# Designing a minibinder against a DUF1460 protein

The target was a DUF1460 domain-containing protein from Spirosomataceae.

Target sequence: MKKIYLLFILLPFCALAQDAQTIERILSQELPSDKGEKMITLASNFLGRPYIASTLEGNKEELKCRLDGFDCYTLVETTTALYLCKQKGYDSYEAFLDQMQLLRYRDGIIDGYTSRIHYFFEWAKRAEEKGYLQDVGSTIGVKNNKKINFMSTHRQYYSAFKTNNEVWEDIKYMEEDLAEFPFYYIPKDQYKAKKSQLKHGDIIAFTSNLGGLDVNHEGMVYIKNGEVHFLHASSEEKKVIISTETLETYMNRIPKHNGLMVLRMN

Starting binder sequence: MKGNFELELKWQFLERDEDGDLYQVFPFTLRYDGREYELIVYMIDEDDFEFDFEDFEDLSDENEEVIKELFKEFIKELLEEQ

Predicted starting complex, target first:
Amino acid sequence: MKKIYLLFILLPFCALAQDAQTIERILSQELPSDKGEKMITLASNFLGRPYIASTLEGNKEELKCRLDGFDCYTLVETTTALYLCKQKGYDSYEAFLDQMQLLRYRDGIIDGYTSRIHYFFEWAKRAEEKGYLQDVGSTIGVKNNKKINFMSTHRQYYSAFKTNNEVWEDIKYMEEDLAEFPFYYIPKDQYKAKKSQLKHGDIIAFTSNLGGLDVNHEGMVYIKNGEVHFLHASSEEKKVIISTETLETYMNRIPKHNGLMVLRMN
Amino acid sequence: MKGNFELELKWQFLERDEDGDLYQVFPFTLRYDGREYELIVYMIDEDDFEFDFEDFEDLSDENEEVIKELFKEFIKELLEEQ
């Protein structure tokens, strides 16, 4: 019998054991009863962690779950997976990984680059279909008639489909299929009138004015002293923070943000 | 200044920062003297790019310039394919 496990103890097992211990400690904690407080309590475990972009990209599609740093997407997704584990009474690292796979891949099936959800809009609508959350914009926002086709119209920039017509056509088909979902948002110029309807722990994403693109950035509503801020992985601040600006001030100073998607955990 | 560096592009994709500003990402394997390094280049356009040398220990200014010139040659070839 080979003694292969000795080679893994020094490097990969230490990293995996630490991640598993971190997740299982978080899942063992008692949480507030309020759903929004649960979301923020879970996300707050990651405050101060480094901003690390693009951790999902690579030439082999596989489930990648890093806890040592986040971007805006992986922070929101990781927090959501933890929330769902707590809601279902799951307390193992393996159950957390299963939730991440269910959130990140259509039907939880890893089958190449196109099986990963690449648009926040699709991620949100698939999660709503599964009953995990609600699109609050259907109630407090307006319909956006924008077509989402950014990736297929920027083909030359993506190794996954630059020269692969089959993958490119799969991306096009996925984008065309998104048109079956209504795109609800709060326009930037309507935010002041609607901000009182946001709740602590709501998932938010700043909608883009770039053609074909759904959102620029994501976070979670953080209400402090009666003012709406947000918790996010900030590339500007290089870490996970609670914004020092109000959400209103932040969104207004960034020209490419033209509004806000709002999701609420069930 | 006489480094025999070789770049191999691993992947390429488009990314955006929190303001929505677009940039290209080029992860490379850089090879020198039998060793491999991870090099990531971030590019807004052909004249505006940033190198992430985090995987390198004690990289000399001379070697940084050699690596930057190799990337500029890569971009020139890429644009000629268009």

All structures and binding changes here came from a computational model judging predicted interfaces, and none was measured.

## The first strand and its loop

Step 1 introduced Q12A into the binder. In this variant, the predicted interaction with the target was greatly weakened. Q12 had rested against the target's Y157 and hydrogen-bonded through its backbone to S159, whereas the variant could not be placed reliably. Alanine can make the same backbone bonds, so the longer side chain probably mattered, though the contacts did not explain so large a loss.

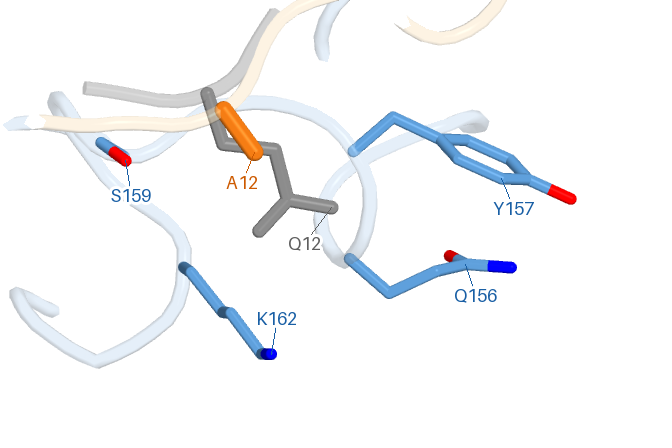
Q12A overlaid on the earlier pose near the target's Y157 and S159, with the old side chain gray, the new one orange and target residues blue. These views use one predicted model apiece and draw its polar contacts as dashes; a bond that most other predictions lack is treated as absent in the text.

When L14I was introduced in step 2, the modelled complex was about as tight as before. Leucine lay against the target's F150, H154, Y157 and Y158, and isoleucine reached all but H154. This aromatic patch apparently accepted either hydrophobic shape. The starting design remained the running best.

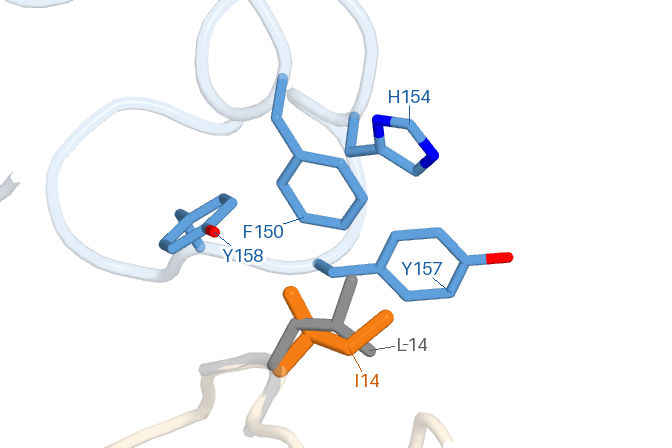
L14I beside the target's F150, H154, Y157 and Y158.

In step 3, the E18D+G20N+L78E variant showed sharply reduced predicted binding, with no dependable pose. The binder's E18 had hydrogen-bonded to the target's S234, S235 and Y250, while G20 and L78 had only grazed the target. A shorter acid or a bulkier residue at position 20 could have disturbed the loop, but the three mutations could not be judged separately.

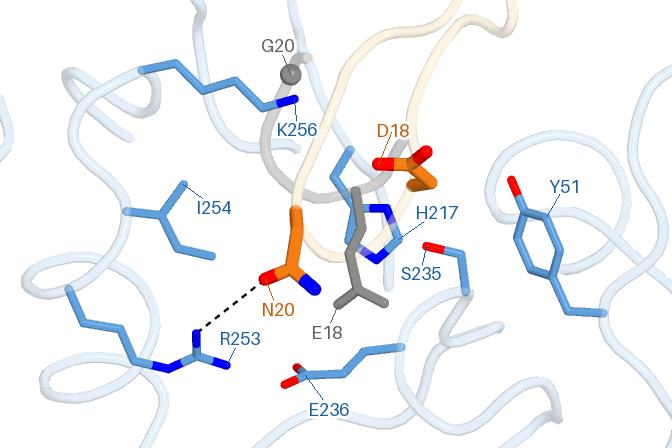
E18D and G20N near the target's H217, S235, E236 and K256.

The R16I change in step 4 helped predicted binding. Arginine had leaned on the target's L213 and hydrogen-bonded to the backbone of V215. Isoleucine gave up that bond but packed against both L213 and N216, while the binder's E18 settled against the target's Y250. A compact hydrophobic side chain, whose branching also suits a strand, probably fitted here better than a long charged one. This variant became the running best.

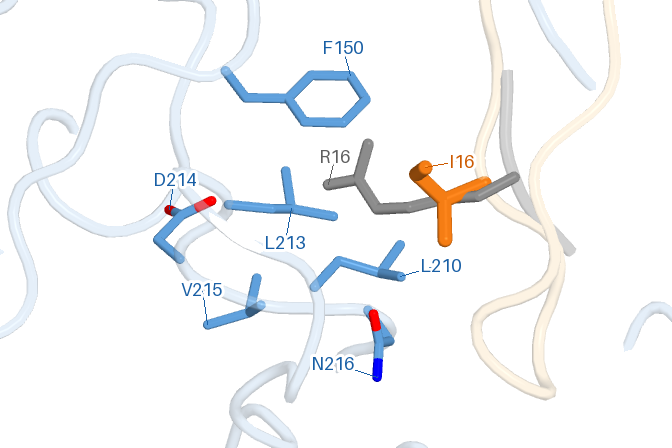
R16I among the target's L213, V215 and N216.

With W11A+F13T+E18D in step 5, what we saw was looser predicted binding. Alanine kept only a contact with the target's E57 from tryptophan's broad footprint. Threonine held the backbone bond to the target's Y157 but lost phenylalanine's packing on S54 and Y158. Aspartate still bonded to the target's S234 and S235, but no longer packed on H217 or Y250. New salt bridges elsewhere apparently did not compensate, and no single mutation could be blamed.

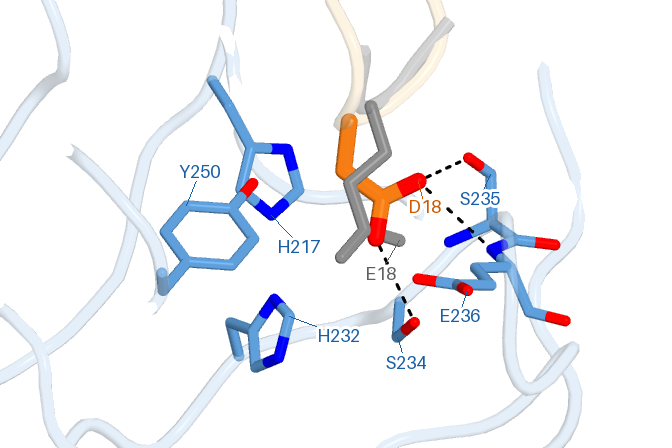
E18D near the target's H217, S234, S235 and Y250.

## Around the turn and away from the target

Step 6 tested G20L, and the computed interaction was severely weakened. Glycine had lightly brushed the target's L210, N216 and K256, and with leucine no convincing pose emerged. Glycine takes little room and allows backbone angles that other residues resist, so the turn may have needed either property. A residue with little contact can still be important.

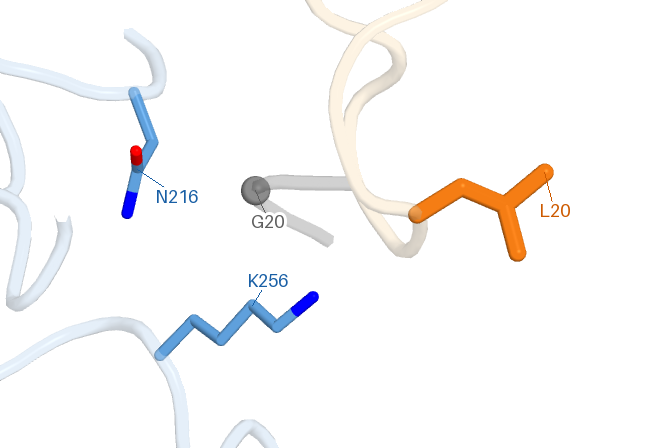
G20L overlaid on the earlier pose beside the target's N216 and K256.

When D19E was introduced in step 7, the predicted complex was essentially no different in strength. The longer acid formed a salt bridge with the target's R253 and touched I254, but like aspartate it stayed near the negative E236. An exposed salt bridge often gains little over contact with water, which may explain the result. The mutation was not kept.

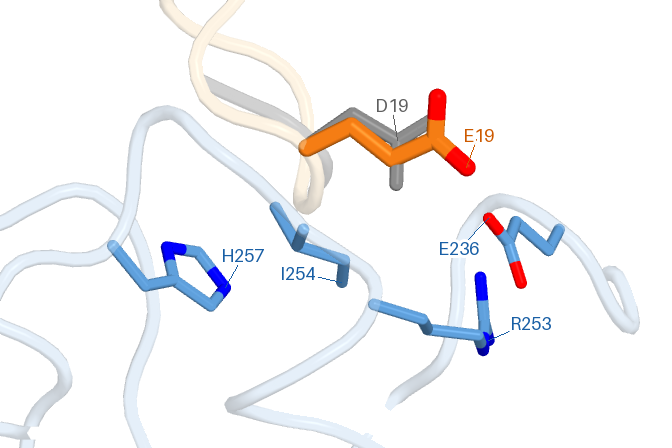
D19E near the target's E236, R253 and I254.

In step 8, the D52T variant showed practically unchanged predicted binding. Neither residue, on the binder's fourth strand, made lasting contact with the target, so there was probably little to gain or lose. It was not kept either.

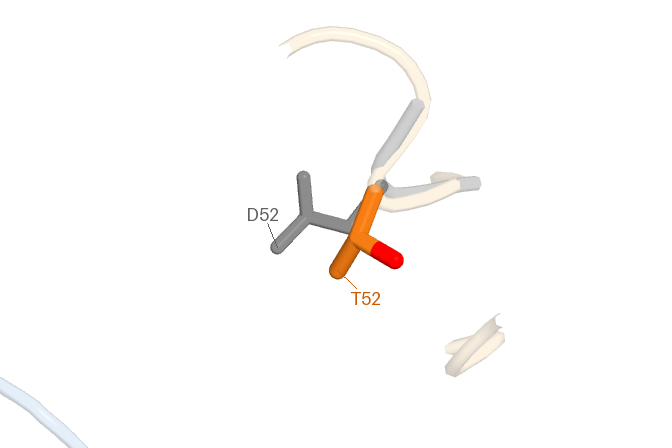
D52T, with no target residue near enough to be drawn.

## The central contacts

The E15W+E18Y+Y23K change in step 9 badly hurt predicted binding, and the model found no trustworthy pose. E15 had hydrogen-bonded to the target's S54, and Y23 had skimmed A53. Tyrosine at position 18 seemed unlikely to reproduce glutamate's bonds around the target's S234 and S235, although either companion mutation could also have been responsible.

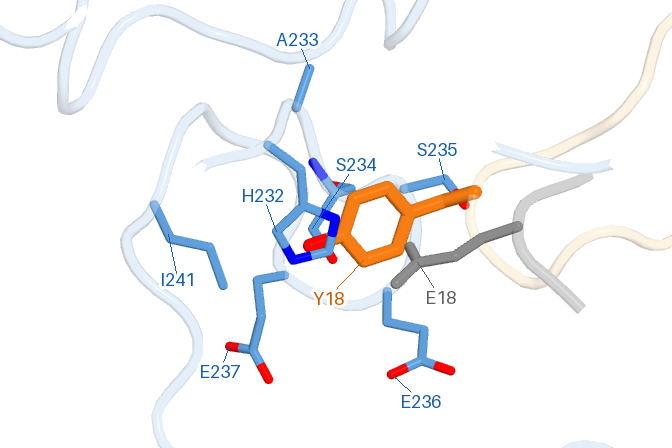
E18Y overlaid on the earlier pose near the target's H232, S234, S235 and E236.

Introducing L14I+D17N+L78F in step 10 gave looser modelled binding. Isoleucine covered the same aromatic patch as leucine, and positions 17 and 78 stayed at the fringe. However, the binder's E18 lost its side-chain bond to the target's S235 and its packing on Y250. Since L14I alone had been neutral earlier, the other mutations or the combination were the likelier cause.

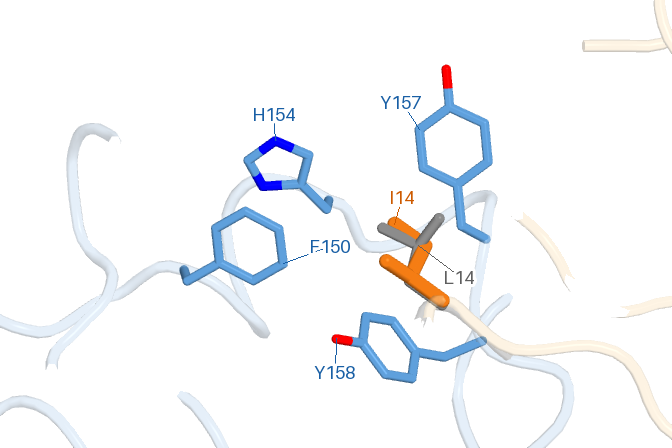
L14I against the target's F150, H154, Y157 and Y158.

In the I16S variant of step 11, the predicted interaction was weakened. Isoleucine had packed against the target's L213 and N216, but the small, polar serine merely grazed N216. The binder's E18 also lost its packing on the target's Y250. Together with step 4, this suggested that position 16 benefited from nonpolar bulk.

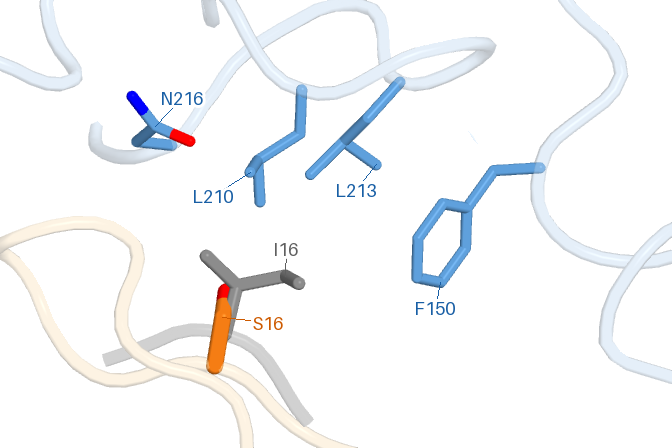
I16S near the target's L210, L213 and N216.

## Along the strand edge

When F13P was introduced in step 12, the modelled complex was much weaker. Phenylalanine had contacted the target's S54, E57 and Y158 and made a backbone hydrogen bond with Y157. Proline touched only E57, and the binder's neighbouring W11 and Q12 lost contacts too. Proline lacks a backbone NH and distorts strands, which probably broke the pairing with the target.

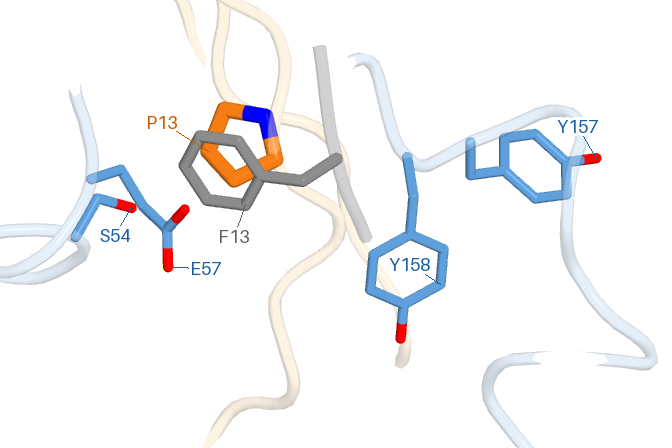
F13P beside the target's S54, E57, Y157 and Y158.

In step 13, the I16L+D17K+G20L variant showed greatly reduced predicted binding. No reliable pose remained to show whether leucine could replace isoleucine against the target's L213. G20L alone had produced the same result, so little could be learned about the other two mutations.

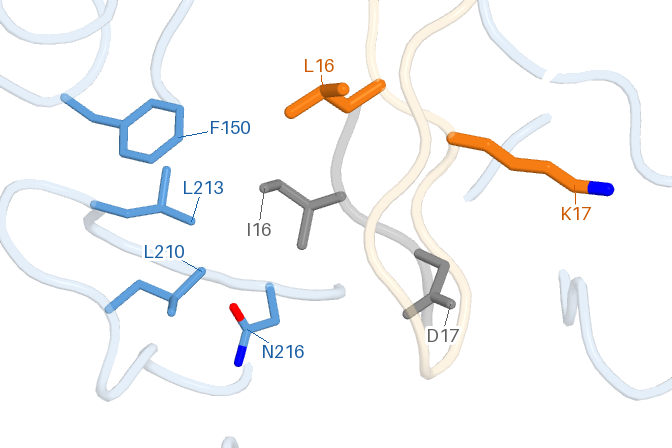
I16L and D17K overlaid on the earlier pose near the target's L210, L213 and N216.

The F13K change in step 14 was roughly neutral for predicted binding. Lysine kept the backbone bond to the target's Y157 and the packing on E57 and Y158, lost S54, and added a salt bridge to E57. The binder's W11 meanwhile lost its hydrogen bond to that glutamate. Position 13 thus seemed to need an intact backbone more than an aromatic ring. The R16I design remained the running best.

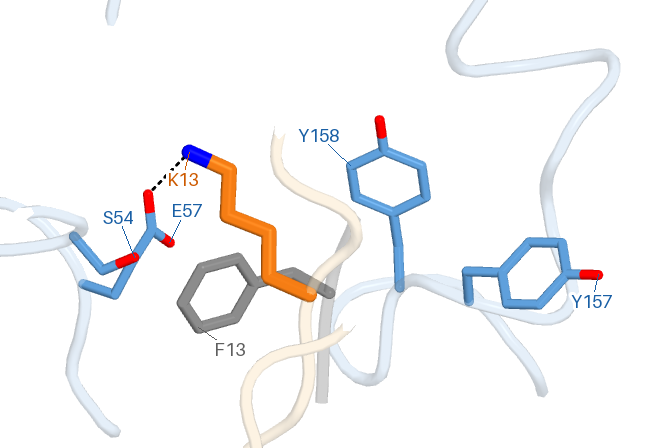
F13K beside the target's E57, Y157 and Y158.

With W11A+P27V+F56Y in step 15, what we saw was tighter predicted binding. Alanine touched the target's E57 and G58 but gave up tryptophan's hydrogen bond to E57 and its contacts with N59, S159 and A160. The binder's E15 lost its bond to the target's S54, and positions 27 and 56 had no persistent target contact before or after. The contacts did not explain the gain. Replacing a strand proline might have steadied the fold, but no mutation was tested alone. All three were kept.

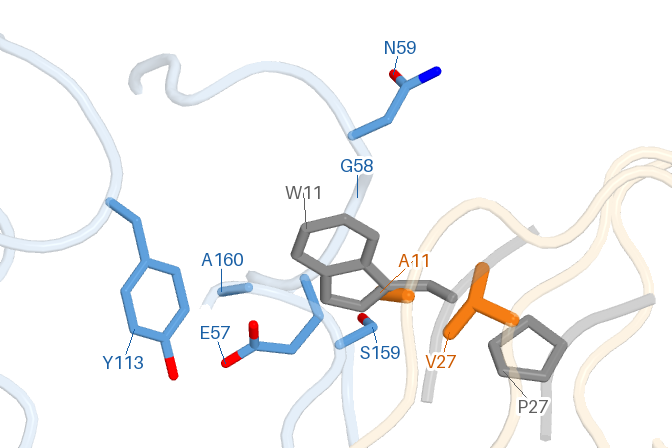
W11A and P27V, with the target's E57, G58, N59 and S159.

## What this target wants from a binder

The best design overall carried W11A+R16I+P27V+F56Y. It had a confidently modelled interface and was predicted to bind better than the starting design.

Final binder sequence: MKGNFELELKAQFLEIDEDGDLYQVFVFTLRYDGREYELIVYMIDEDDFEFDFEDYEDLSDENEEVIKELFKEFIKELLEEQ

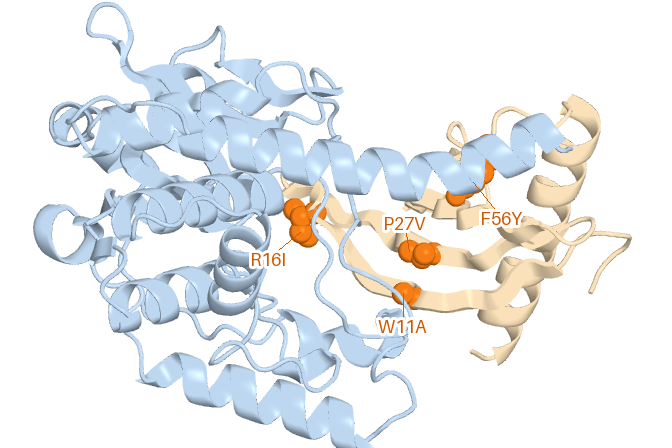
The final complex, with the target pale blue, the binder pale orange and side chains that differ from the start as orange spheres.

The predictions favored a binder strand whose positions 12 and 13 paired with the target's S159 and Y157 backbone. They favored glutamine over alanine at 12, phenylalanine or lysine at 13, leucine or isoleucine at 14 against the aromatic patch, and isoleucine at 16 against the target's L213. Tryptophan at 11 was dispensable, at least in the final combination.

Around the turn, they favored glycine at 20 and glutamate at 18, bonded to the target's S234, S235 and Y250, although E18 was never changed alone. Position 19 accepted either acid. The binder's D21 paired with the target's K256, L22 lay on F150 and L210, and Q24 lay on Y157, but none of these was tested.

The predictions argued against alanine at 12, proline at 13, a small polar residue at 16 and added bulk at 20.